Substitutions in an antibody Fv against a helix-turn-helix domain protein

The target is a bacterial helix-turn-helix domain protein: MAKRLNQDTIIKLGHKIRIERQKRKMSQEKLAELAELNRNFVGMVERGETNITVKNIESIANAFEINIHELFVFII

The starting Fv, with each chain numbered sequentially, is: VH: QVQLQQSAAELARPGASVKMSCKASGYTFTDHAMHWIKQRPGQGLEWIGYIWPGSGYTEYNQKFRDKTTLTADKSSSTAYMQLSSLTSEDSAVYYCARLQYGYSRRLYWGQGTLVTVSA VL: QAVVTQESALTTSPGETVTLTCRSSTGAVADGRRVNWVQEKPDHLFTGLIGGGNIRIPGVPARFSGSLIGDKAALTITGAQTEDEAIYFCALRLSGHLVFGGGTKLTVL

All structures and binding effects here are computed rather than measured, so they may be mistaken.

The first design carries H:Asp31Ser in CDR-H1 (H: and L: mark the binder's heavy and light chains; target residues have no prefix). It is predicted to underperform the starting sequence. The aspartate forms a salt bridge with Lys30 on a target helix, and with serine there, no reliable binding pose emerges. Losing the charge pair is the likely cause. The starting Fv remains the parent sequence, meaning the best design so far, on which the next is built.

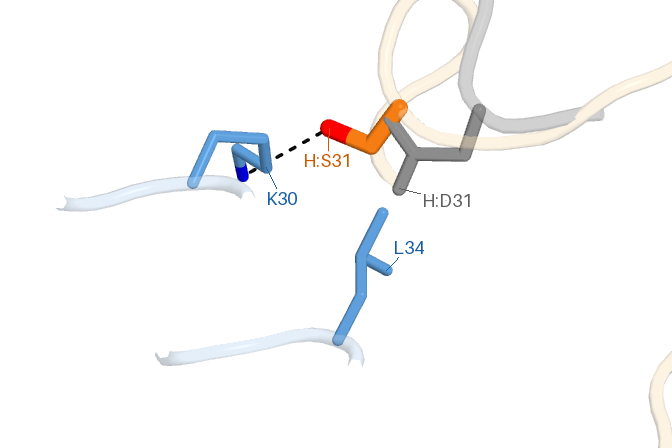
H:Asp31Ser near Lys30 and Leu34, with the old side chain in gray, the new one in orange and target residues in blue. These views use one predicted model apiece and draw its polar contacts as dashes; the text counts only contacts that most of the models share.

As a result of H:Trp52Asp and L:Ser95Gly, predicted affinity is lost. H:Trp52, in CDR-H2, lies against Arg24, Met26, Phe64 and Glu65, whereas L:Ser95 only grazes Asn67 and Glu70. The variant cannot be placed with confidence. I suspect the tryptophan, since a small charged group is a poor replacement for a broad ring beside methionine and phenylalanine, but the two substitutions are not separated.

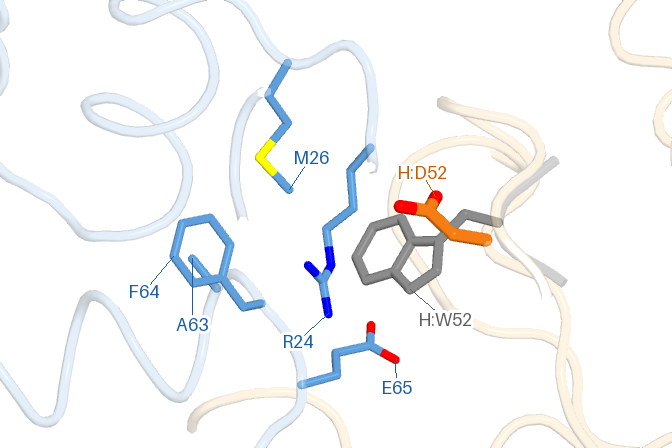
H:Trp52Asp overlaid on the parent pose, with Arg24, Met26, Phe64 and Glu65.

After H:His32Lys and L:Leu94Gln, modelled binding deteriorates. In the parent sequence the histidine hydrogen-bonds to Glu65, and the leucine sits at the fringe of the interface by Asn67. Lysine could in principle pair with glutamate, but without a trustworthy structure for the variant, the contacts cannot say which substitution is responsible.

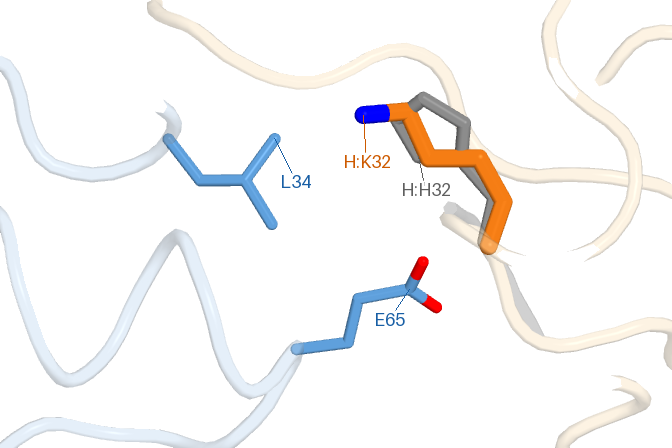
H:His32Lys with target residues Leu34 and Glu65.

Combining H:Ser55Asn and H:Tyr57Lys in CDR-H2 leaves the Fv a weaker predicted binder. The serine hydrogen-bonds to the backbone of Lys23 and rests against Arg24 and Lys25, while the tyrosine leans on Lys23. The new pose is uncertain. Another lysine may be repelled by this basic stretch, or asparagine may not reproduce the serine's hydrogen bond.

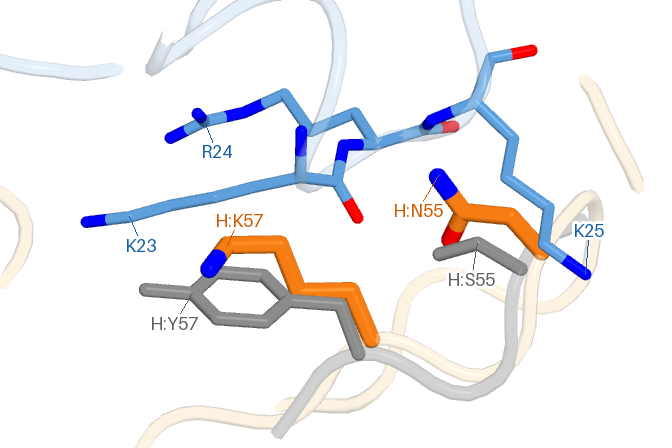
H:Ser55Asn and H:Tyr57Lys overlaid on the parent pose, beside Lys23, Arg24 and Lys25.

The set H:Trp52Phe, H:Gly102Thr, L:Arg93Ser and L:Gly96Ala is computed to underperform the parent sequence. It shrinks the ring facing Met26 and Phe64, adds a side chain near Asn62, and alters the CDR-L3 residues whose backbones hydrogen-bond to Asn67 and Glu70. No convincing complex results. Reduced aromatic surface and lost glycine flexibility are both plausible causes.

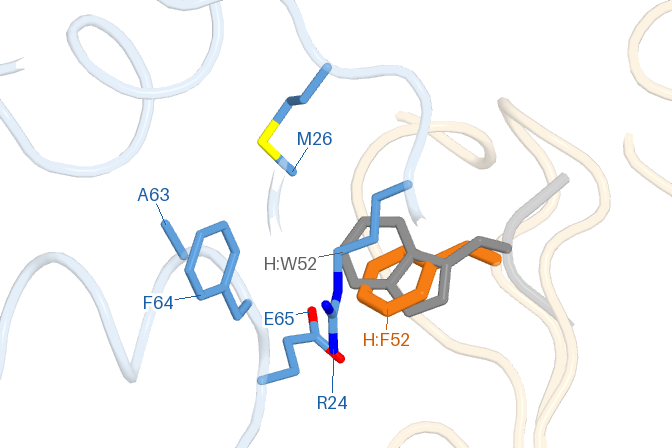
H:Trp52Phe among Arg24, Met26, Phe64 and Glu65.

With H:Tyr57Ala alone, predicted affinity is gained. Where the tyrosine leans on Lys23, the alanine sits against Arg24 and Lys25. H:Ser55 moves its hydrogen bond from the backbone of Lys23 to that of Arg24, giving up its packing against Arg24. Farther away, H:Asp31 now meets Leu34 and L:Arg34 rests against His69. Removing the bulky ring seems to let the Fv settle into a better fit, and this design becomes the parent sequence.

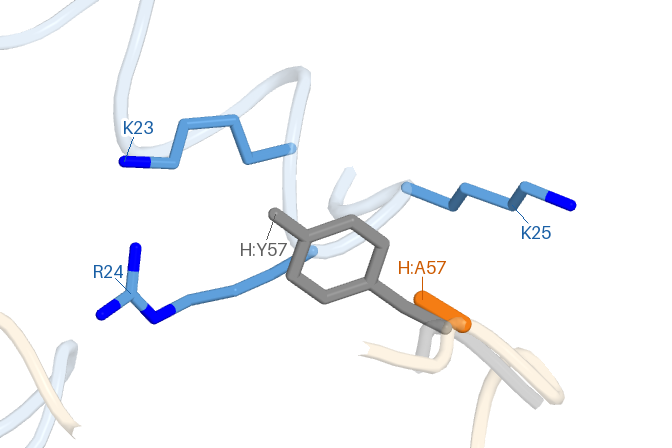
H:Tyr57Ala near Lys23, Arg24 and Lys25, with the earlier binder overlaid on the new pose.

Computed binding deteriorates after H:His32Lys and H:Arg105Asn. The histidine still hydrogen-bonds to Glu65 in the parent sequence. H:Arg105, which reaches Glu58 and Asn62 in the starting model, by now only brushes Asn67. The variant has no dependable pose, so the cause stays open.

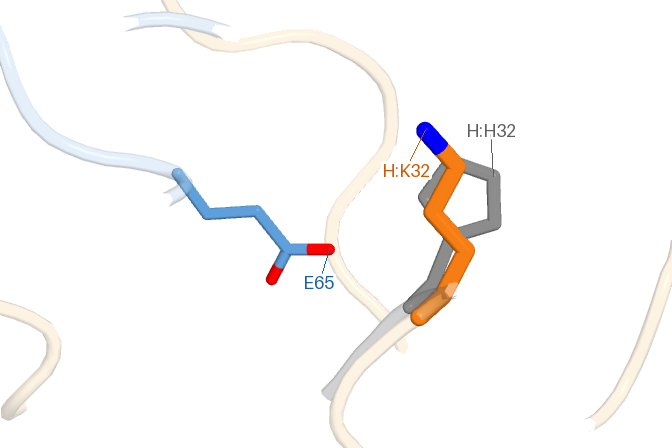
H:His32Lys beside target residue Glu65.

H:Leu99Lys, in CDR-H3, leaves the Fv a far weaker binder in the prediction. The leucine makes only marginal contact with Glu65, and the lysine variant cannot be positioned reliably. So slight a contact does not explain so large a drop. Perhaps the position needs a hydrophobic side chain to support the loop.

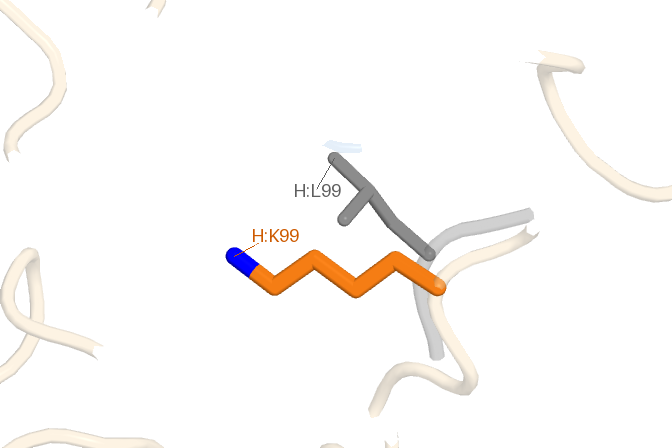
H:Leu99Lys overlaid on the parent pose, with no target residue near enough to draw.

Together, H:His32Lys, H:Tyr103Ser, L:Arg34Gln and L:Arg93Thr are predicted to outperform the parent sequence. L:Gln34 lies against Asn67, where the arginine engaged His69. L:Thr93 hydrogen-bonds through its backbone to Asn67, replacing the arginine's bond to the Glu65 backbone, and H:Tyr101 gains packing against Asn62. H:Lys32 keeps only a faint contact with Glu65, and neither residue at H:103 touches the target steadily.

Smaller neutral residues may suit the loop around Asn67, though no substitution can be credited alone. Since H:His32Lys also appears in two losing designs, its effect may be minor or depend on its partners. All four substitutions are carried forward.

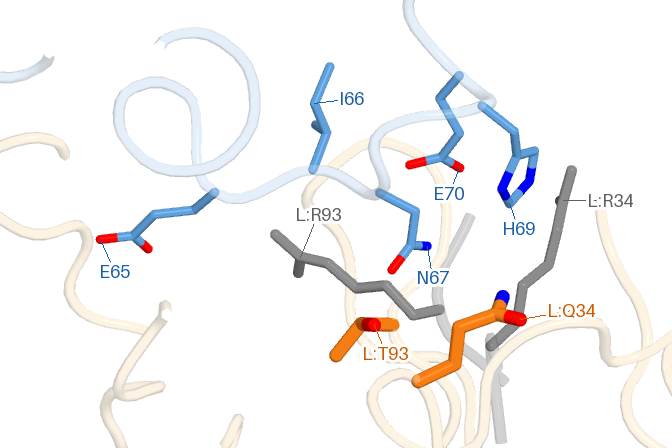
L:Arg93Thr and L:Arg34Gln with Glu65, Asn67, His69 and Glu70.

As a result of H:Leu99Phe, H:Gly102Leu, L:Leu94Trp and L:Gly96Asn, modelled affinity falls. Yet new contacts abound: H:Leu102 meets Asn62, L:Trp94 covers Glu70 and Val73, and L:Asn96 hydrogen-bonds to Arg24 and the backbones of Phe64 and Glu65. Lys23 gains a salt bridge with H:Glu59 and a hydrogen bond with L:Ser95, while H:Phe99 stays marginal.

In exchange, H:Tyr101 loses its packing against Asn62, and H:Arg105 and L:Thr93 lose their hydrogen bonds to Asn67. Those contacts may be worth more than the new ones, or replacing the glycines may strain the loops.

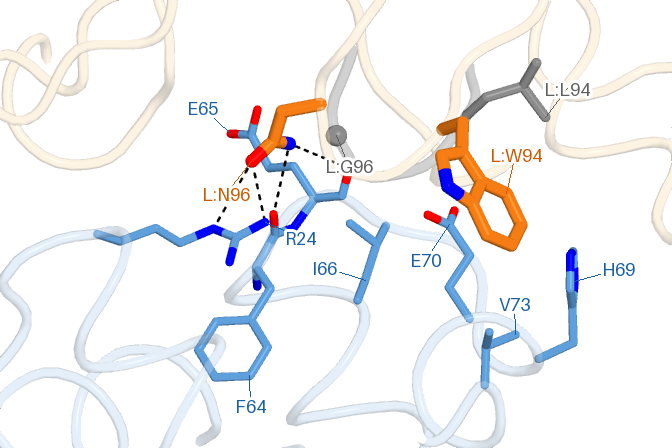
L:Gly96Asn and L:Leu94Trp with Arg24, Phe64, Glu65, Glu70 and Val73.

After H:Ser55Glu and L:Thr93Ser, predicted binding worsens. L:Ser93 preserves the backbone hydrogen bond to Asn67. H:Glu55 still rests on Lys25, but it loses the bond to the Arg24 backbone and forms no salt bridge despite its basic neighbors. That makes the heavy-chain substitution the likelier cause.

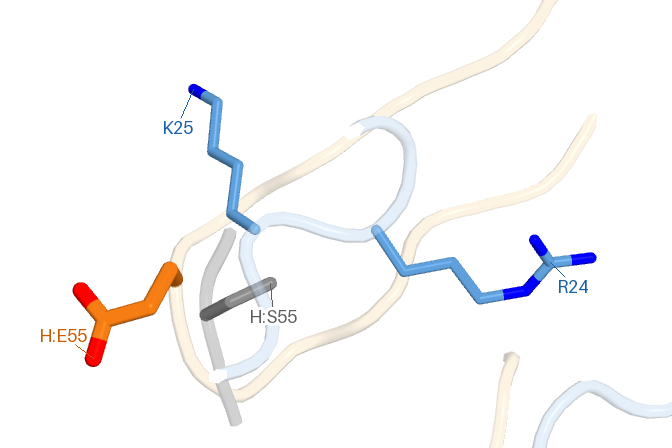
H:Ser55Glu next to Arg24 and Lys25.

H:Ser55Arg on its own is expected to leave the Fv a weaker binder. Like glutamate, arginine keeps the Lys25 contact and forfeits the hydrogen bond to the Arg24 backbone. With both charges behaving alike, the position seems to call for a short side chain that can bond to the main chain at close range.

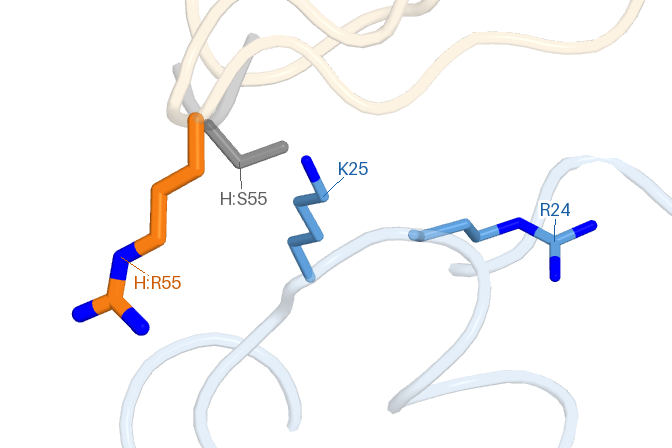
H:Ser55Arg next to Arg24 and Lys25.

The design with H:Ala33Arg, in CDR-H1, underperforms the parent sequence in the prediction. The arginine retains the alanine's backbone hydrogen bond to Glu65 and adds a salt bridge, packing and a bond to that residue's main chain. However, it also brings positive charge close to Arg24, while H:Trp52 loses Met26 and H:Tyr101 loses Asn62. Repulsion and disturbed aromatic packing apparently outweigh the new charge pair.

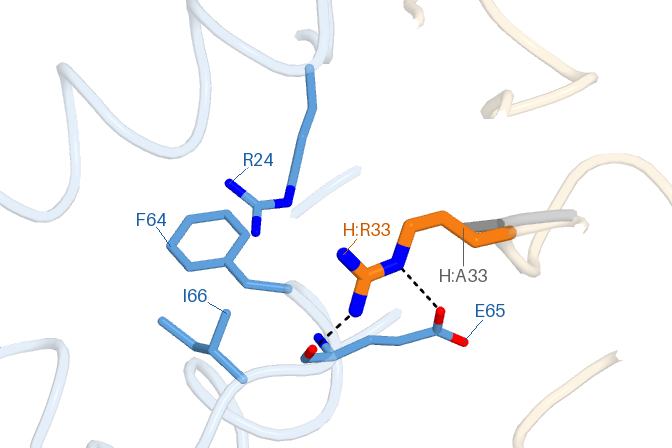
H:Ala33Arg with Arg24, Phe64, Glu65 and Ile66.

With H:Trp52Glu and H:Tyr101Asn, a great deal of predicted affinity is lost. The tryptophan spans Arg24, Met26, Phe64 and Glu65, and the tyrosine lies across Asn62, Glu65 and Ile66 while hydrogen-bonding to the Glu65 backbone. No credible pose remains, probably because the smaller polar side chains cannot replace the packing surface of the two rings.

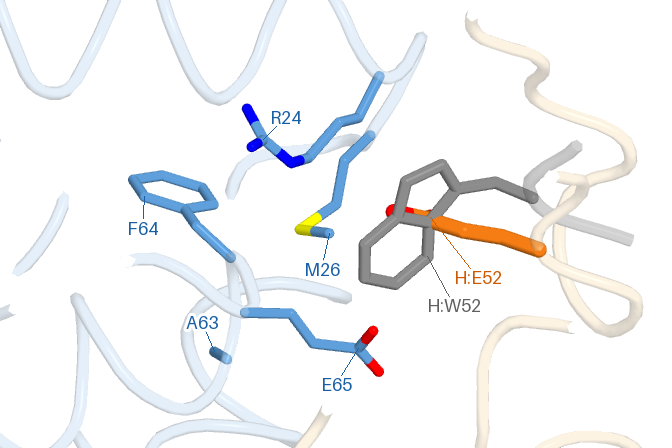
H:Trp52Glu overlaid on the parent pose, with Arg24, Met26, Phe64 and Glu65.

After H:Leu99Trp and L:Ser95Tyr, modelled binding improves. L:Tyr95 gives up the serine's side-chain hydrogen bond to Glu70 but keeps the backbone one, and now lies against Glu70 and Val73. L:Gln34 also gains a hydrogen bond to Asn67. H:Trp99 only skims Glu65, as leucine does, so its target contacts reveal no benefit. The tyrosine's added packing is a reasonable explanation, though it is not tested alone. Both substitutions are kept.

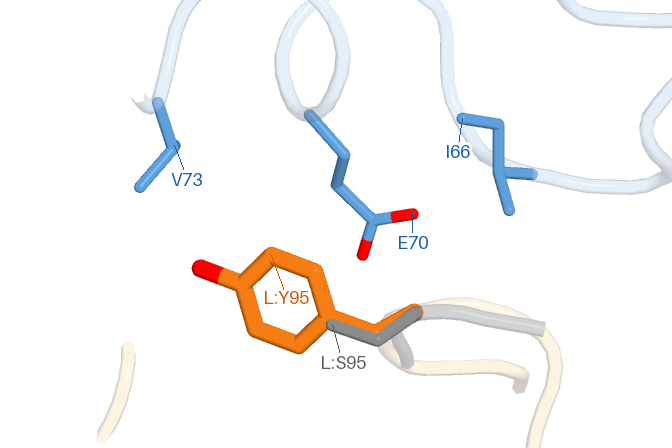
L:Ser95Tyr with Ile66, Glu70 and Val73.

That design is the best overall, with a confidently modelled interface and far better predicted binding than the start. It carries H:His32Lys, H:Tyr57Ala, H:Leu99Trp, H:Tyr103Ser, L:Arg34Gln, L:Arg93Thr and L:Ser95Tyr.

Its sequence is: VH: QVQLQQSAAELARPGASVKMSCKASGYTFTDKAMHWIKQRPGQGLEWIGYIWPGSGATEYNQKFRDKTTLTADKSSSTAYMQLSSLTSEDSAVYYCARWQYGSSRRLYWGQGTLVTVSA VL: QAVVTQESALTTSPGETVTLTCRSSTGAVADGRQVNWVQEKPDHLFTGLIGGGNIRIPGVPARFSGSLIGDKAALTITGAQTEDEAIYFCALTLYGHLVFGGGTKLTVL

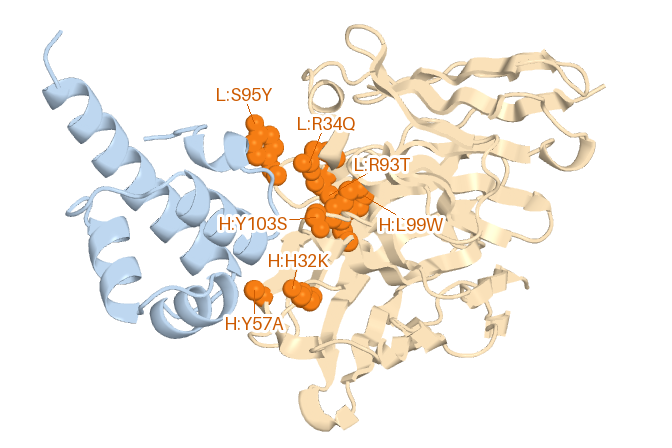
The final complex, with the target in pale blue, the binder in pale orange and side chains that differ from the start as orange spheres.

For this target, the predictions favor an aromatic core, with H:Trp52 against Arg24, Met26, Phe64 and Glu65, and H:Tyr101 across Asn62, Glu65 and Ile66. Around it they favor an acid at H:31 for Lys30, alanine at H:33 beside Glu65, and small residues facing Arg24 and Lys25, namely serine at H:55 and alanine at H:57. On evidence from combined substitutions, they also favor neutral polar residues at L:34 and L:93 by Asn67, and an aromatic at L:95 over Glu70 and Val73. They argue against shrinking or charging the core aromatics, lysine at H:99, long charged side chains at H:33 or H:55, and bulk that adds contacts at the expense of those with Asn62 and Asn67.